The starting design was a 125-residue nanobody that sat against helices and a strand of the bacterial DNA mismatch endonuclease Vsr. All structures and outcomes here were computed from predicted interfaces, not measured.

Target sequence: MARDPQITHKIMSSVKSKDTRPEIALRKALWGMGLRYRINYKQIPGKPDVVFTKARIAVFCDGDYWHGHNWAIRGLKSLDEELSHYSEFWSNKIRGNINRDETVNNELTNMGWHVIRVWESDIKADVMRCASDIKQIYKSHSKSANRRLK

Starting binder sequence: QVQLQESGGGLVQPGGSLRLSCAASGFAFYLFGMSWVRQAPGEGREWVSYINHDGDKKYYADSVKGRFTIARDNVKNTLYLLMDSLKSDDTAVYYCARVLDPSPPHRDLAGFDVWGQGTQVTVSS

Numbering is sequential along each chain. In the binder's CDR1, Tyr30 and Leu31 lay along the target strand spanning Ile116 to Trp119, while Ala28 and Phe32 met the helix carrying Asp133 and Ile137. CDR3 residues Leu100, Asp101 and Pro102 followed that helix, reaching Gln136, Ser144 and His141, respectively. Framework residue Val75 rested against target Trp71 and Ala72.

## Variant 1: D101G

Introduced into CDR3, D101G left predicted affinity about the same. Asp101 had hydrogen-bonded to target Ser144, whereas glycine only grazed Ser140 and His141. The aspartate appeared dispensable, but the starting design remained the baseline.

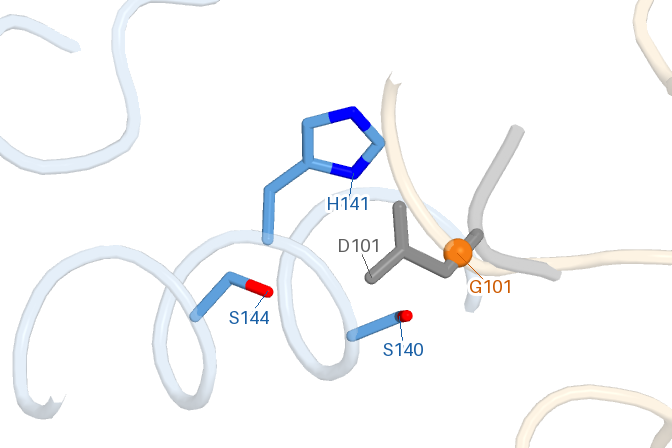
D101G with target Ser140, His141 and Ser144, showing the old side chain in gray, the new residue in orange and target residues in blue. Dashes in these pictures mark polar contacts in a single prediction; the description keeps to bonds found in a majority of the models.

## Variant 2: D101N

D101N was predicted to render the binder more potent at binding Vsr. Asparagine kept the hydrogen bond to target Ser144, so that contact did not explain the gain. Removing the negative charge may have helped, a benefit perhaps offset in glycine by loss of the bond. This variant became the baseline.

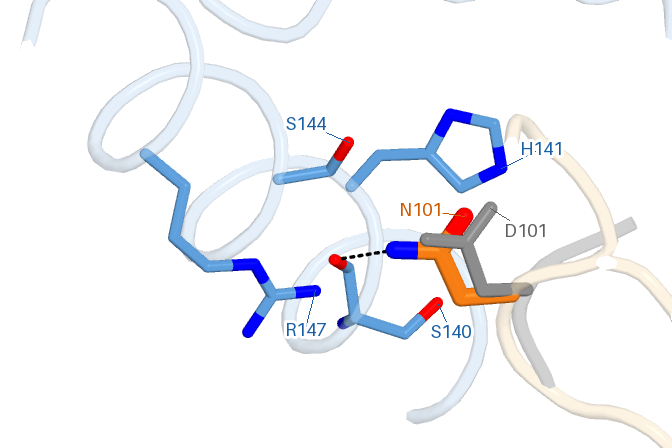
D101N with target Ser140, His141, Ser144 and Arg147.

## Variant 3: L100S

Against the new baseline, L100S sharply lowered predicted affinity. In CDR3, Leu100 had lain against target Gln136 and Ser140, its backbone hydrogen-bonded to the latter. The variant could not be placed reliably, possibly because serine was too small and polar to cover this helical surface.

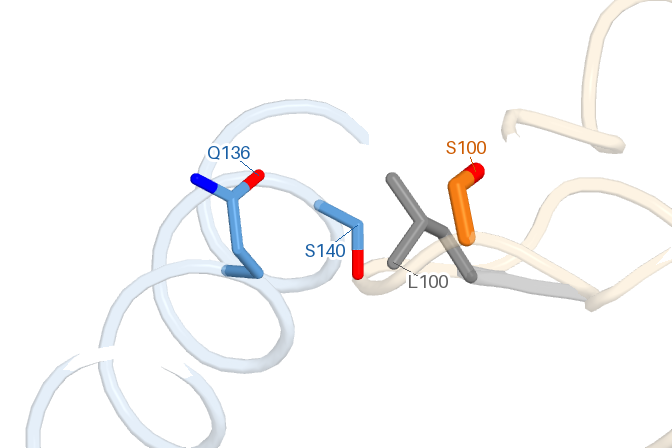
L100S superimposed on the earlier pose, with target Gln136 and Ser140.

## Variant 4: L31R

Placed in CDR1, L31R severely compromised modelled affinity. Leu31 had nestled against target Ile116 and Val118, and no dependable binding mode emerged with arginine. A long, charged side chain probably suited this nonpolar patch poorly.

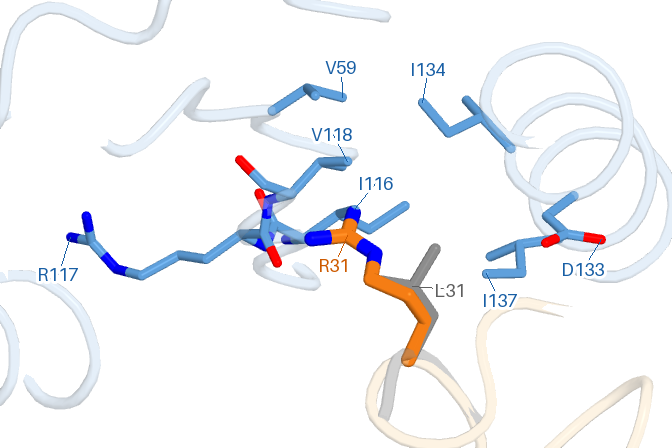
L31R superimposed on the earlier pose, with target Val59, Ile116, Arg117, Val118, Asp133, Ile134 and Ile137.

## Variant 5: S103D

S103D was predicted to make binding much weaker than at baseline. Ser103 in CDR3 had only brushed target Ser144, and the variant's placement was uncertain. So light a contact did not explain the loss, although added negative charge may have been unfavorable in this part of the loop.

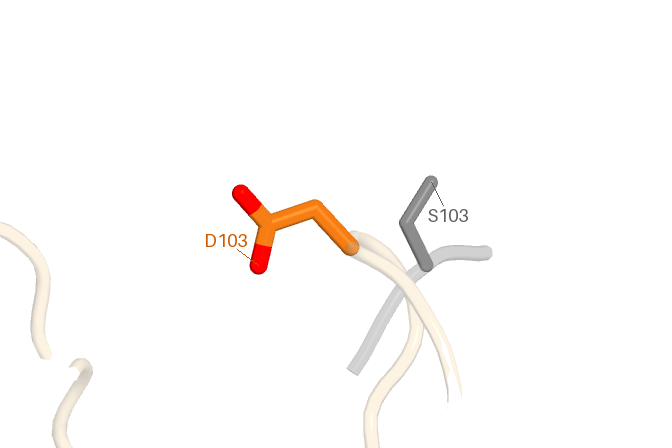
S103D superimposed on the earlier pose, with no target residue near enough to draw.

## Variant 6: L31K

Relative to the baseline, L31K greatly reduced computed affinity. Leucine's contacts with target Ile116 and Val118 gave way to a complex that could not be modelled with confidence. As with arginine, the likely cost was bringing a charge onto hydrophobic side chains.

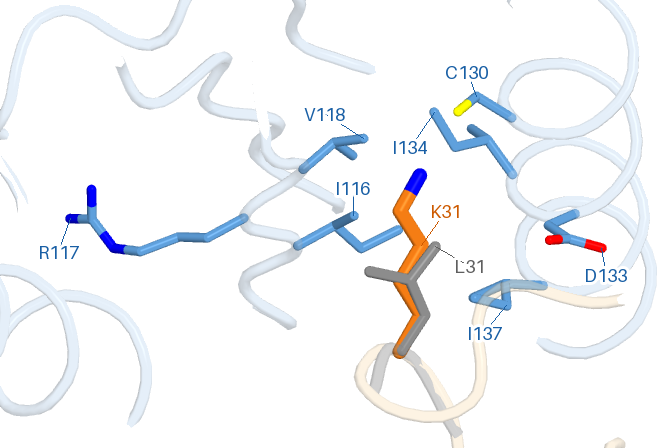
L31K superimposed on the earlier pose, with target Ile116, Arg117, Val118, Cys130, Asp133, Ile134 and Ile137.

## Variant 7: D56S

Introduced into CDR2, D56S improved predicted affinity. Neither residue at this position touched the target consistently, but binder Arg98 gained a hydrogen bond to target Gln136. The effect was presumably indirect, through overall charge or loop positioning. The baseline now carried D56S/D101N.

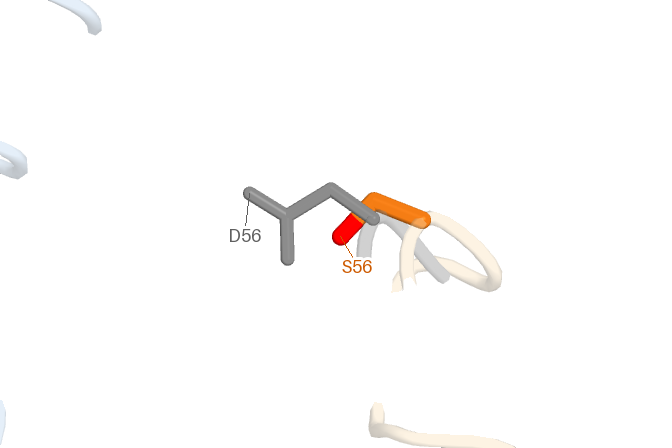
D56S, with no target residue near enough to draw.

## Variant 8: F32Y

F32Y left the binder far less potent in predicted binding. Phe32 in CDR1 had pressed against target Asp133 and Ile137; tyrosine kept these contacts and added a hydrogen bond to Asp133. The contacts alone did not explain the loss, but the site may have had little room for a larger, more polar ring.

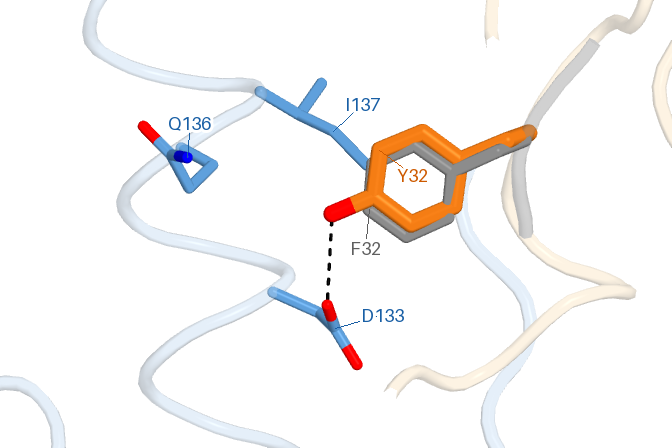
F32Y with target Asp133, Gln136 and Ile137.

## Variant 9: L31T

Compared with the baseline, L31T lowered expected affinity steeply. The binder adopted a different pose, in which Thr31 hydrogen-bonded to target His114 and leaned on His114 and His141, replacing leucine's contacts with Ile116 and Val118. Since threonine is uncharged, the variants at this position together suggested a need for leucine's hydrophobic bulk as well as its neutrality.

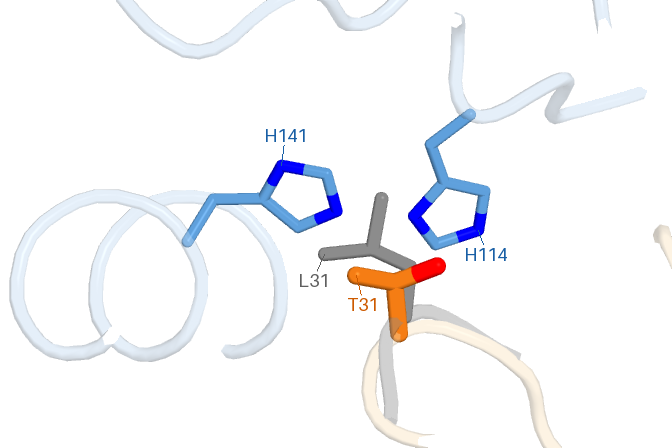
L31T with target His114 and His141, the earlier binder superimposed on the new pose.

## Variant 10: L100F

Built into CDR3, L100F gave a much poorer modelled affinity. Leucine had fitted against target Gln136 and Ser140, whereas phenylalanine yielded no trustworthy arrangement. Taken with the serine result, this suggested that size and shape mattered and that hydrophobicity alone was insufficient.

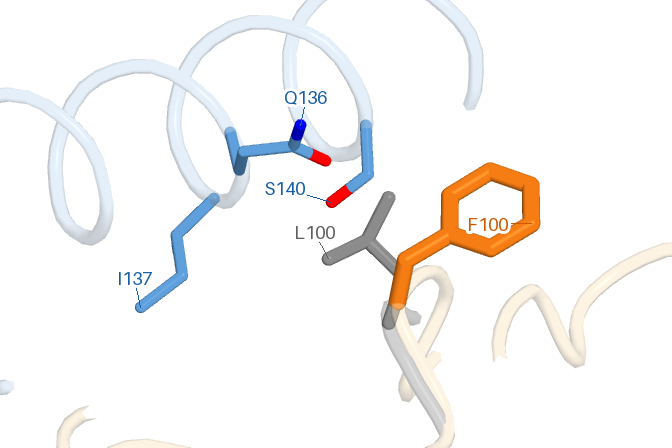
L100F with target Gln136, Ile137 and Ser140.

## Variant 11: R98K

R98K was predicted to leave binding about as strong as at baseline. Lysine preserved this CDR3 position's hydrogen bond to target Gln136, consistent with one long, positive donor replacing another. Binder Pro102 gained contact with target His141, and binder Asp113 a hydrogen bond to Gln136, without a net advantage. The edit was not carried forward.

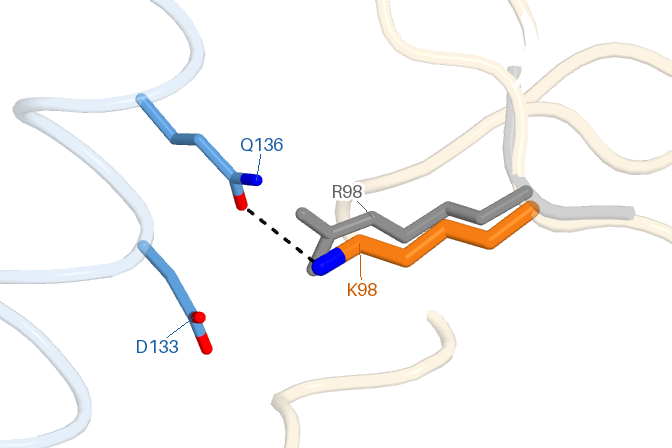
R98K with target Asp133 and Gln136.

## Variant 12: R98M

Against the same baseline, R98M markedly lowered computed affinity. Methionine could not donate the hydrogen bond that arginine and lysine had made to target Gln136, and no reliable complex was obtained. Loss of the donor, the positive charge or both may have been responsible.

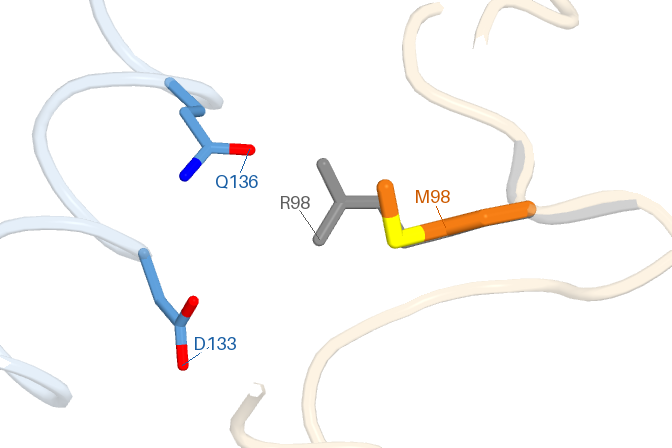
R98M superimposed on the earlier pose, with target Asp133 and Gln136.

## Variant 13: Y30H

Introduced into CDR1, Y30H heavily compromised predicted affinity. Tyr30 had covered target Val118, Trp119 and Asp122, hydrogen-bonding to Asp122 and the Trp119 backbone. With histidine the binding mode was uncertain; its shorter side chain probably could not reproduce that combination of packing and polar reach.

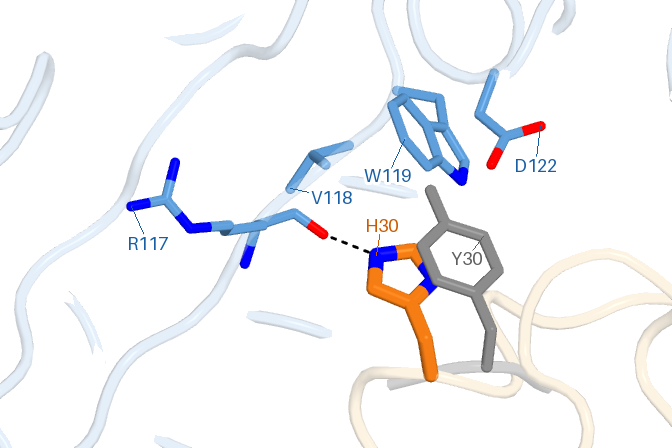
Y30H with target Arg117, Val118, Trp119 and Asp122.

## Variant 14: F112M

F112M rendered the binder about equally potent in modelled binding. Neither side chain at this CDR3 position made lasting contact with the target, which plausibly explained the tolerance. The baseline kept Phe112.

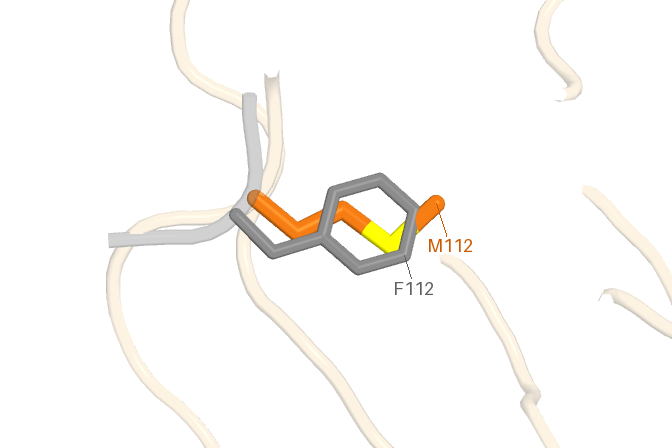
F112M, with no target residue near enough to draw.

## Variant 15: F32W

Relative to the baseline, F32W lowered predicted affinity. Tryptophan retained the contacts with target Asp133 and Ile137, reached Gln136 and hydrogen-bonded to Asp133. The pose shifted, and binder His53 gained contact with target His114 and a hydrogen bond to the Val115 backbone. As with tyrosine, new interactions apparently failed to compensate for fitting in a larger ring.

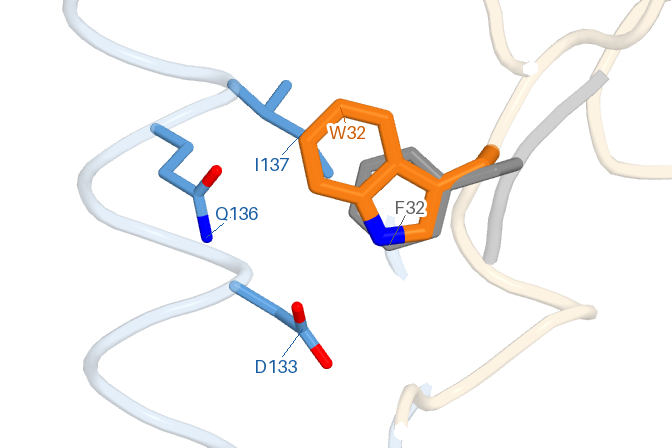
F32W with target Asp133, Gln136 and Ile137.

## Variant 16: A28L

Placed in CDR1, A28L greatly improved predicted affinity and was retained. Ala28 had offered a backbone hydrogen bond to target Asp133; leucine kept it and also settled against target Asp122 and Cys130. Binder Tyr30 and Leu31 both lost contact with target Val118, but filling the space beside Cys130 with a nonpolar side chain seemingly outweighed this.

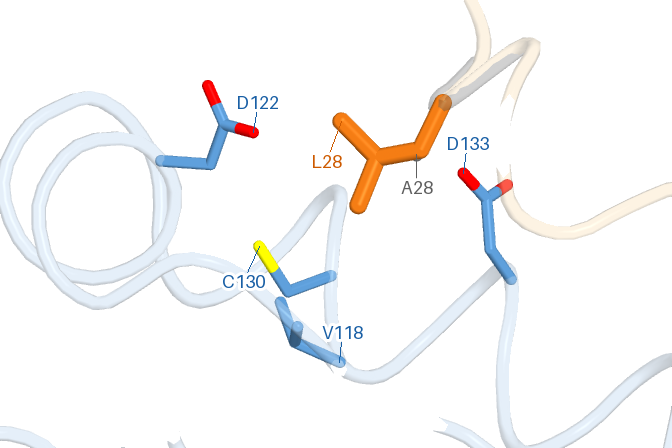
A28L with target Val118, Asp122, Cys130 and Asp133.

## Final design and target preferences

The best design, A28L/D56S/D101N, had a confidently modelled interface and ranked far above the start in predicted binding.

Final binder sequence: QVQLQESGGGLVQPGGSLRLSCAASGFLFYLFGMSWVRQAPGEGREWVSYINHDGSKKYYADSVKGRFTIARDNVKNTLYLLMDSLKSDDTAVYYCARVLNPSPPHRDLAGFDVWGQGTQVTVSS

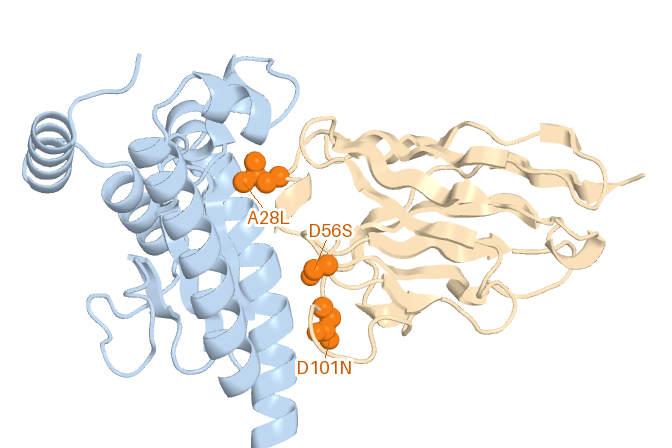
The final complex, with the target in pale blue, the binder in pale orange and the A28L/D56S/D101N side chains as orange spheres.

The predictions favored a closely fitted, largely hydrophobic CDR1: Leu28 against target Asp122 and Cys130, Tyr30 bonded to Asp122 and the Trp119 backbone, Leu31 on Ile116, and Phe32 on Asp133 and Ile137. In CDR3, they favored a positive hydrogen-bond donor, arginine or lysine, at position 98 for target Gln136, and leucine at 100 against Gln136 and Ser140. Binder Val75 and Pro102 also contacted the target but were never varied.

At the binder's periphery, neutral Ser56, Asn101 and Ser103 were each preferred to aspartate, for reasons the contacts left open. The predictions argued against charged or small polar residues at binder position 31, histidine at 30, larger rings at 32, methionine at 98, and serine or phenylalanine at 100. At positions 31 and 32, a nonpolar side chain that fitted was favored over one that added a hydrogen bond.